# Mutating a minibinder against a Mammaliicoccus Nudix hydrolase domain-containing protein

The target is a Nudix hydrolase domain-containing protein from Mammaliicoccus.

Target sequence: MDLSIKSGEGMLNIRVGAIIKDKYGYCFHYDKKRDYYALIGGRVKYYESSDSAIKREIKEELGIQCDDIHFLSTIQNFFEYESTSYHEILFIYDVTIEESLNDLNSPHNQKIDYVSVKLSDIPEINLLPEKAKEIILKKIDVQPLFINRGKSK

Starting binder sequence: QEAEADLEGAEVSREAVLLLSSKLQKYNSVEAWERYINAFVLLALKKAKEGETDITEEEFDAELASQ

In silico complex, binder last:
Amino acid sequence: MDLSIKSGEGMLNIRVGAIIKDKYGYCFHYDKKRDYYALIGGRVKYYESSDSAIKREIKEELGIQCDDIHFLSTIQNFFEYESTSYHEILFIYDVTIEESLNDLNSPHNQKIDYVSVKLSDIPEINLLPEKAKEIILKKIDVQPLFINRGKSK
Amino acid sequence: QEAEADLEGAEVSREAVLLLSSKLQKYNSVEAWERYINAFVLLALKKAKEGETDITEEEFDAELASQ
């Protein structure tokens, strides 16, 4: 039971996202249609801690059981999608995996566009949320982050 | 409209969400955020049972103190 709460004509969503490092680089979901990268993660469930949520999401999306996870930062993100306003509260975890994502992209594990991007290429990709890129590149202090996309108020 | 809210029937005012947001902005701690979100969710469920959507700072602070 996902933590999504109606707020006027919009939604409040509680989500987790992971900055995942493997031996090659940083692991993301890649949306080929829109040409952007996103943190691997998803919605937190009712009676679920954020660390349990991130472990569950990584197991669901990558088939990996991970224990090397650390809370890193929080983000509040405001955006519109398909005429619905979203207020997203996002827990960000720092995650290291022993597996290589390229090894996991066999036909058996190839479920969606998951890619590992080396650190030197991070500046050139469209990564969402944008502050995740700055965190990976160590250009900002790890602090609670507030992101207003400025499209719809 | 897709009804993907797992807290069916629960609704909160925009002002309540902004109150939660302002509380959370002061902390970079999973413990603080989880405590505040849990208190907020419990109040949202209580308010839904009463047919109300607003959560005041006094109510929020009282819920936090009760934990």

All structures and binding outcomes here are computational predictions, and none comes from an assay.

## 1. L7Y

With L7Y, modelled binding dropped. L7, in the binder's N-terminal loop, had rested against target L3 and I5, whereas the tyrosine reached only L3. The bulkier, more rigid ring may have fitted this aliphatic patch less well. Elsewhere, binder W33 traded target Q76 and I89 for F71 and P144.

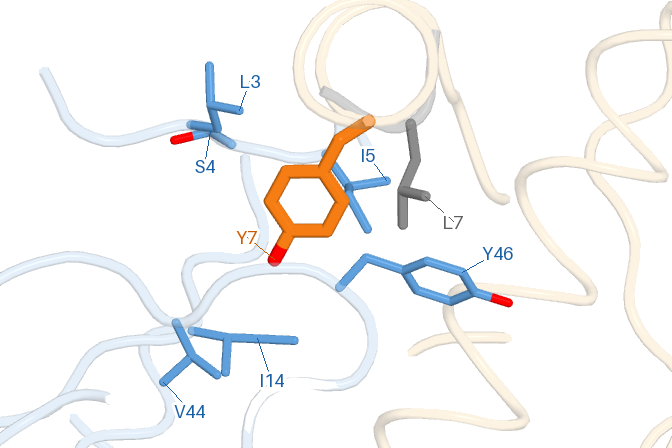
L7Y near target L3, I5 and I14, with the old side chain in gray, the new one in orange and target residues in blue. Only one of the repeated predictions is pictured each time, with dashes for its possible hydrogen bonds; some don't hold up in repeat predictions, and the text doesn't count them.

## 2. L24Y

Once L24Y was introduced, the predicted interaction weakened. L24, on the binder's first helix, had lain against I89 on a target strand. The tyrosine met target L145 instead, which suggests that the ring could not occupy the leucine's place and that its new contact was a poor substitute.

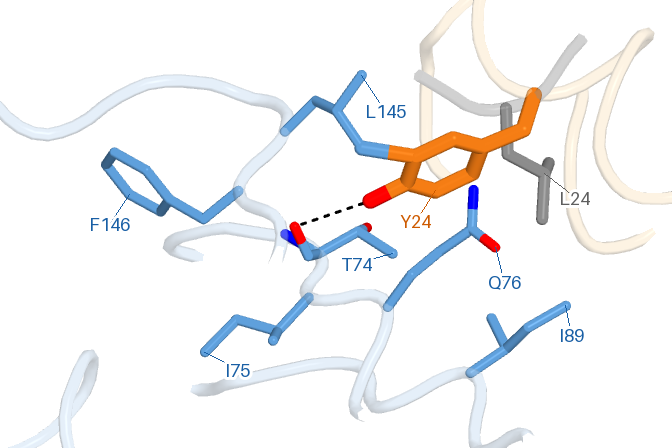
L24Y with target Q76, I89 and L145.

## 3. F40V

With F40V in place, computed affinity fell. From the binder's second helix, F40 had reached target L12, but valine made no consistent contact. It was still hydrophobic, yet probably too short to span the gap, leaving the leucine less well covered.

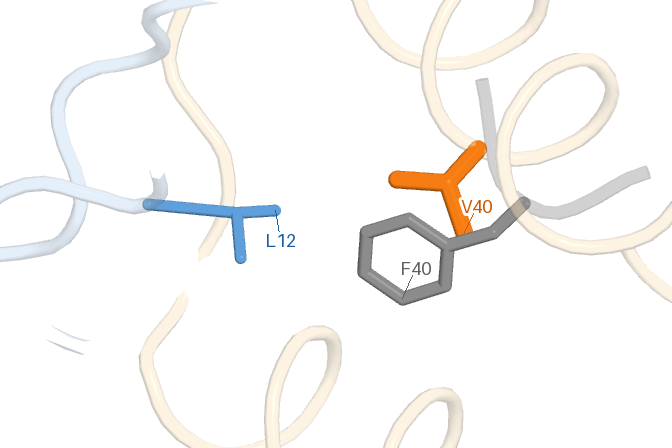
F40V beside target L12.

## 4. E4D+L20F+S21A

Against the current lead, E4D+L20F+S21A was predicted to bind less well. Binder loop position 4 had no stable target contact with either acid. On the first helix, F20 kept the leucine's contact with target I89 and added L12, while A21 lost the serine's hydrogen bonding to target Q76. That polar loss is a plausible cause, but the mutations were not separated.

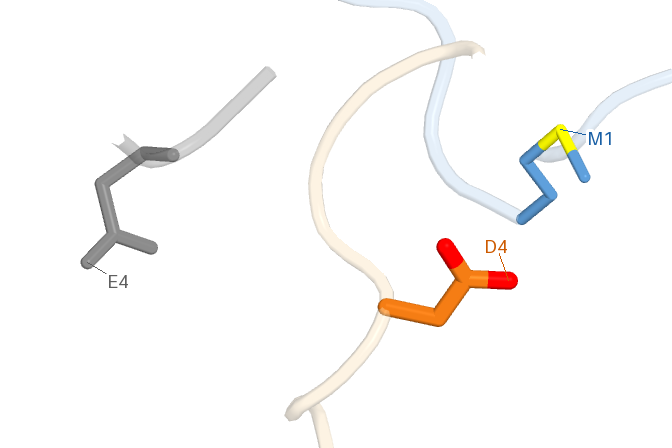
E4D near target M1, with the old binder superimposed on the new pose.

## 5. E11M

E11M hurt predicted binding. E11, in the binder's N-terminal loop, had lain against target K6, and methionine kept that contact while adding G8. A negative charge near the lysine may have been worth more than the extra nonpolar surface, although no salt bridge was seen.

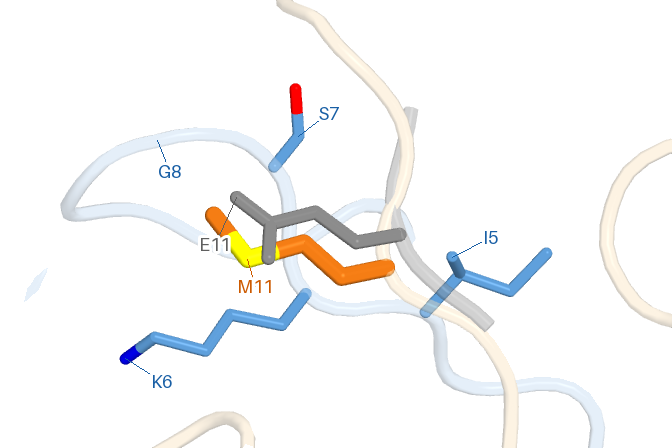
E11M alongside target I5, K6, S7 and G8.

## 6. S13Q

For S13Q, computed affinity decreased relative to the current lead. This binder residue, just before the first helix, only grazed target S7 as either serine or glutamine. Neighboring binder V12 lost its backbone hydrogen bond to S7, so the loop may have shifted, but the direct contacts did not explain the drop.

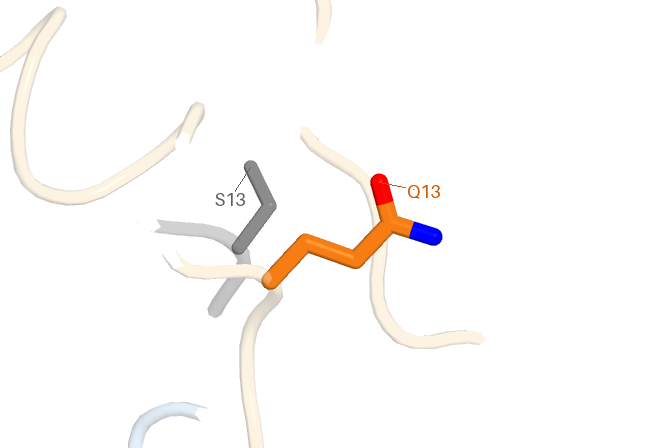
S13Q, with no target residue close enough to be drawn.

## 7. Q25V+N28M+E34I

With Q25V+N28M+E34I, modelled binding dropped sharply. Binder Q25, on the first helix, had brushed target Q76, and N28, in the loop between the helices, had touched P144. Neither replacement held a contact.

On the second helix, E34 had hydrogen-bonded to the side chain and backbone of target S50. Isoleucine touched S50 and F91 but has no polar group to accept such bonds. That may have been the main cost, though the other mutations could have contributed.

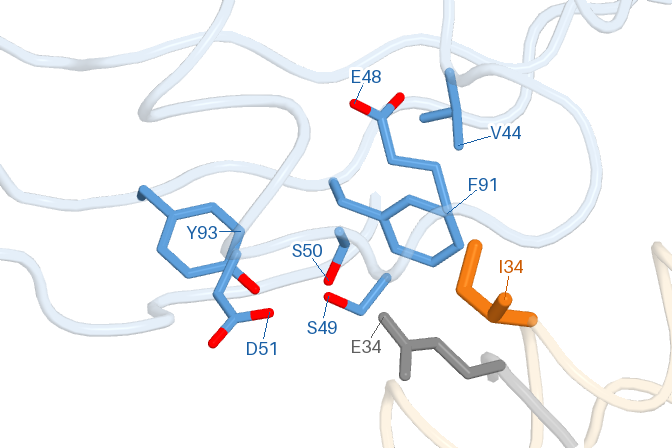
E34I with target S49, S50 and F91.

## 8. S21F

Once S21F was introduced, the computed interaction weakened. On the binder's first helix, phenylalanine replaced the serine's hydrogen bonding to target Q76 with packing against L12, Q76, H87 and I89. Meanwhile, binder L24 lost target I89, perhaps through crowding. Together with the alanine in variant 4, this suggests that a small polar residue suited the site better than a nonpolar one.

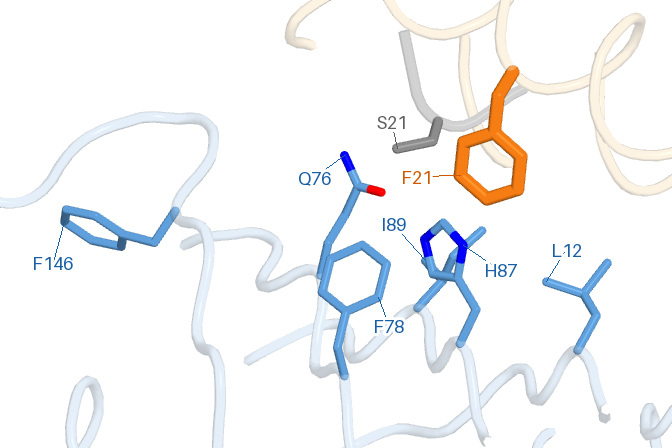
S21F among target L12, Q76, H87 and I89.

## 9. N28Q

With N28Q, predicted affinity held about steady, and the starting binder remained the current lead. Both amides touched target P144 from the loop between the binder's helices, so the extra methylene seemed to matter little. Binder W33 made the same shift as in variant 1, so that movement alone was no guide to the outcome.

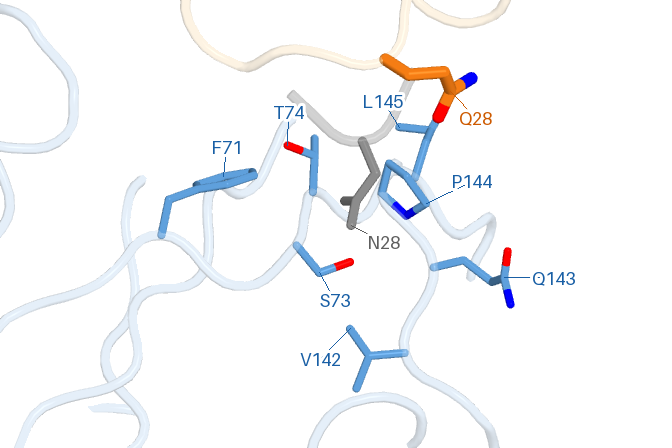
N28Q near target F71, P144 and L145.

## 10. D6M+R14K+E34L

D6M+R14K+E34L was predicted to bind far more poorly than the current lead. Binder D6, in the N-terminal loop, and R14, on the first helix, had only skimmed target M1 and S7, respectively. The variant could not be placed reliably on the target, so its contacts were unknown. Leucine cannot reproduce binder E34's side-chain hydrogen bonds to target S50, which makes E34L a suspect, though it was not tested alone.

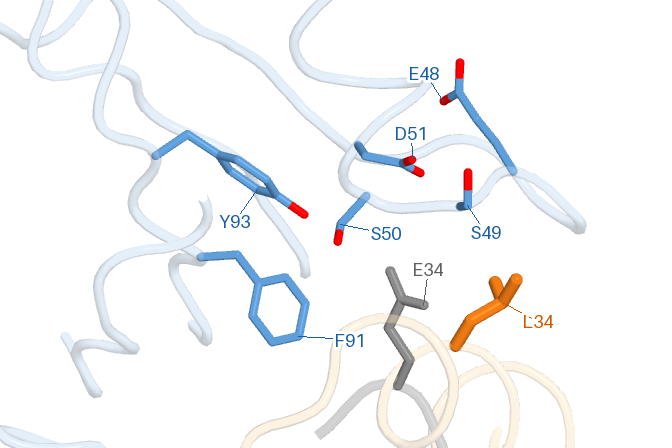
E34L with target S49, S50 and F91.

## 11. Q1R+E2P+V30L

Q1R+E2P+V30L helped predicted binding, and all three mutations were carried forward in the current lead. At the binder's N-terminus, position 1 stayed clear of the target, while P2 gained a contact with target Y46 that glutamate had lacked. On the second helix, L30 touched target F71 and F91, as valine had.

The longer leucine may have filled the space by those rings better, and proline may have stiffened the tail against the tyrosine. No single mutation can be given the credit.

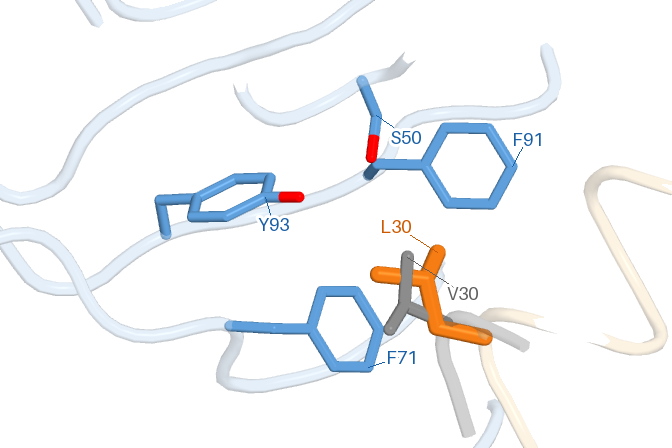
V30L beside target F71, F91 and Y93.

## 12. R1M+D6E+E34Y

For R1M+D6E+E34Y, computed affinity decreased steeply relative to the current lead. In the binder's N-terminal loop, position 1 still made no lasting contact, and E6 lost the aspartate's faint touch on target M1. On the second helix, Y34 leaned against target S49 without the glutamate's hydrogen bonds to S50. This was another large loss accompanying the removal of E34, again with other mutations present.

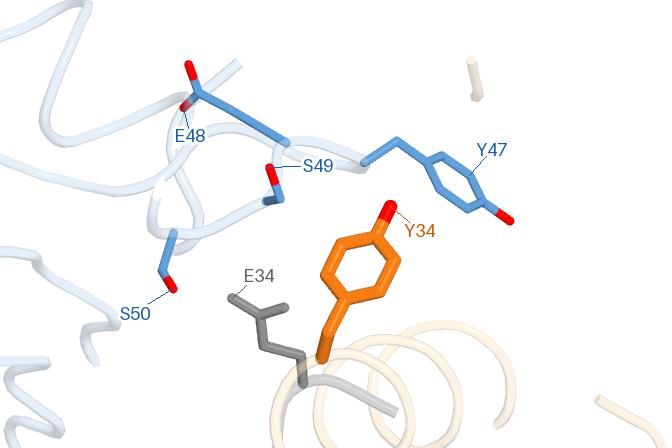
E34Y with target Y47, E48, S49 and S50.

## 13. P2E+L30Q+V41I

With P2E+L30Q+V41I, modelled binding fell a long way. Restoring glutamate at binder position 2 removed its contact with target Y46. On the second helix, Q30 hydrogen-bonded to target S50 and Y93 and kept F71, but lost F91. Farther along, I41 kept target Y46 and exchanged L3 for I5.

Burying an amide beside aromatic rings carries a desolvation cost that the new hydrogen bonds may not have repaid. The other mutations could share the blame.

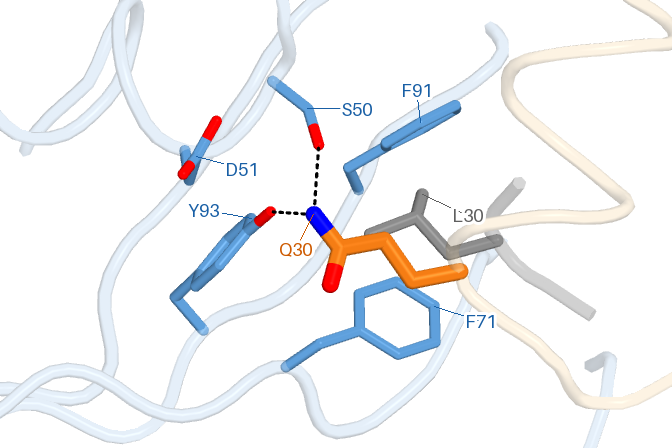
L30Q among target S50, F71, F91 and Y93.

## 14. R14P

Once R14P was introduced, the predicted interaction weakened. At the start of the binder's first helix, arginine had grazed target S7, while proline sat against G8. The contacts offered no clear explanation, although proline's restricted backbone or the lost positive charge may have mattered.

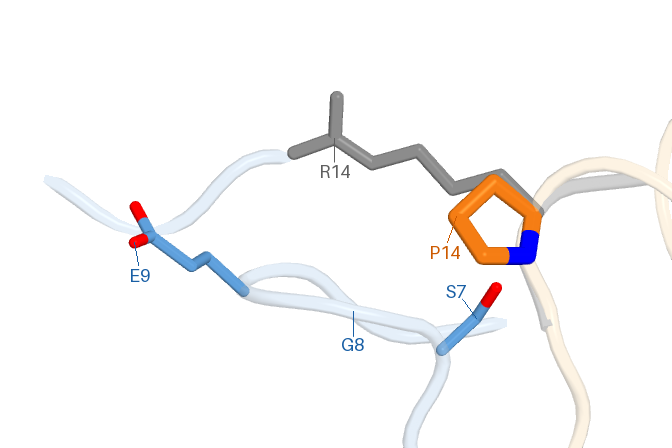
R14P next to target S7, G8 and E9.

## 15. V17H

With V17H, computed affinity fell heavily. On the binder's first helix, V17 had nestled against target L12 and H87. Histidine hydrogen-bonded to S7 and H87 but left L12, while binder V12 and S13 lost their backbone hydrogen bonds to target S7 and binder L20 lost target I89. The larger, polar ring probably disturbed a site better suited to a compact hydrophobe.

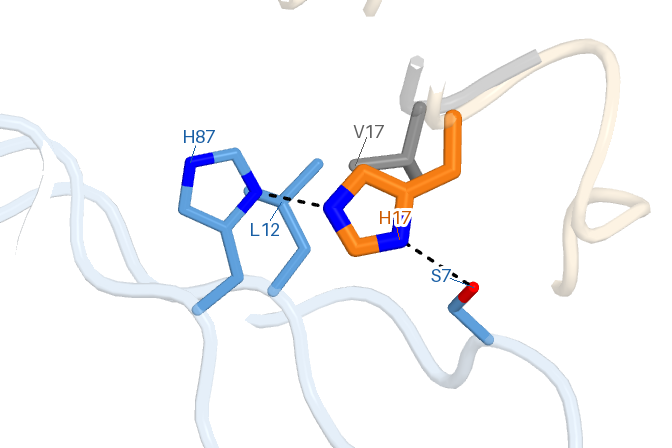
V17H with target S7, L12 and H87.

## 16. L42D

L42D was predicted to bind better than the current lead and took its place. On the binder's second helix, L42 had hardly reached target Y46. Aspartate lay against both Y46 and Y47, in a target loop, and hydrogen-bonded to them.

Its carboxylate apparently satisfied polar groups that leucine could not use. The gain came even though binder V12 and S13 lost their backbone hydrogen bonds to target S7, so those bonds were evidently dispensable here.

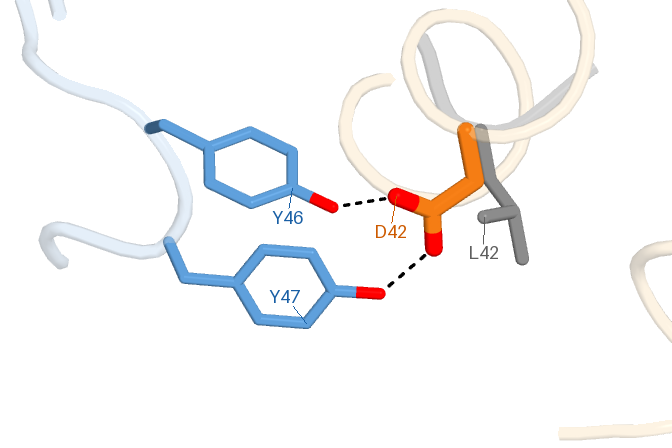
L42D beside target Y46 and Y47.

## 17. I37V+N38F+I55M

I37V+N38F+I55M badly hurt predicted binding. On the binder's second helix, I37 had touched target I14, I89 and F91, but the shorter valine retained only I14. F38 gave up the asparagine's contact with target Y47 and merely brushed L3, E48 and S49. Binder loop position 55 had no persistent target contact before or after. Thinner packing at 37 and a poor fit at 38 are both plausible causes, and neither was isolated.

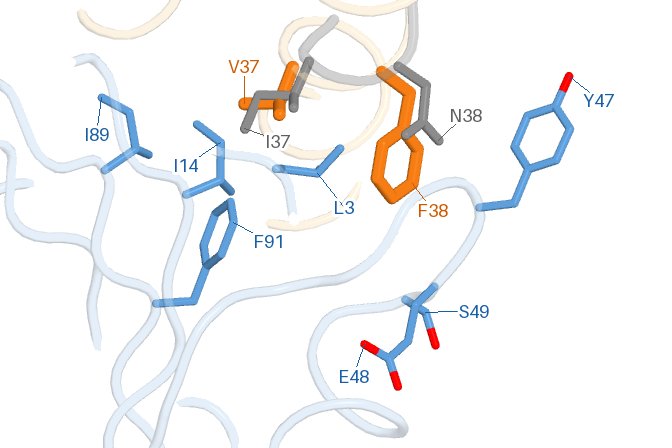
I37V+N38F with target I14, Y47, I89 and F91.

## What the target wants from a binder

The best design was variant 16, carrying Q1R+E2P+V30L+L42D. It was predicted to bind far better than the starting binder, with a confidently modelled interface.

Final binder sequence: RPAEADLEGAEVSREAVLLLSSKLQKYNSLEAWERYINAFVDLALKKAKEGETDITEEEFDAELASQ

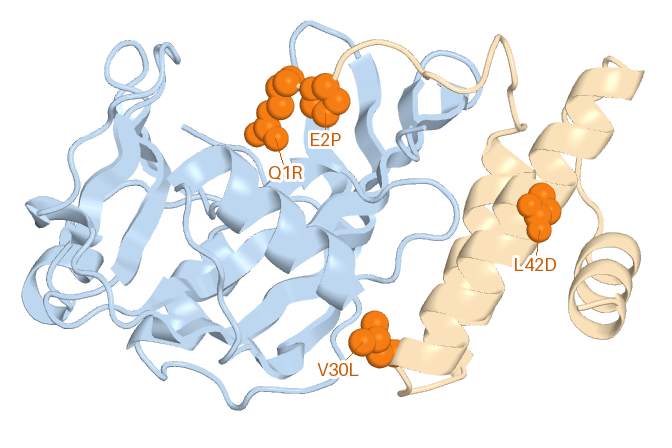
The final complex, with the target in pale blue, the binder in pale orange and side chains that differ from the start as orange spheres.

The predictions favor well-fitted hydrophobic side chains over the target's strands. Binder V17 and F40 covered target L12, L20 and L24 met I89, and L30, W33 and I37 gathered around F91 while also reaching F71 or I14. Binder V41 and L45 extended the packing to target Y46. Compact aliphatic residues look preferable at binder positions 7, 17 and 24, and a large hydrophobe at 40.

Around that core, the predictions favor specific polar partners: binder S21 for target Q76, E34 for S50, and D42 for Y46 and Y47. D42 was the only gain traced to a single mutation, while the case for E34 rests on combined variants. In the binder's N-terminal loop, they favor keeping E11 near target K6, with the V12 backbone hydrogen-bonded to K6 and G8. Either amide was tolerated at binder position 28.

The changes to avoid, on these predictions, are aromatic rings at binder positions 7, 17, 21 and 24, proline at 14, glutamine at 13 and valine at 40. Replacing E34, shortening I37 or making position 30 polar also looks risky. New hydrogen bonds were most promising at a site like position 42, where there was little hydrophobic packing to give up.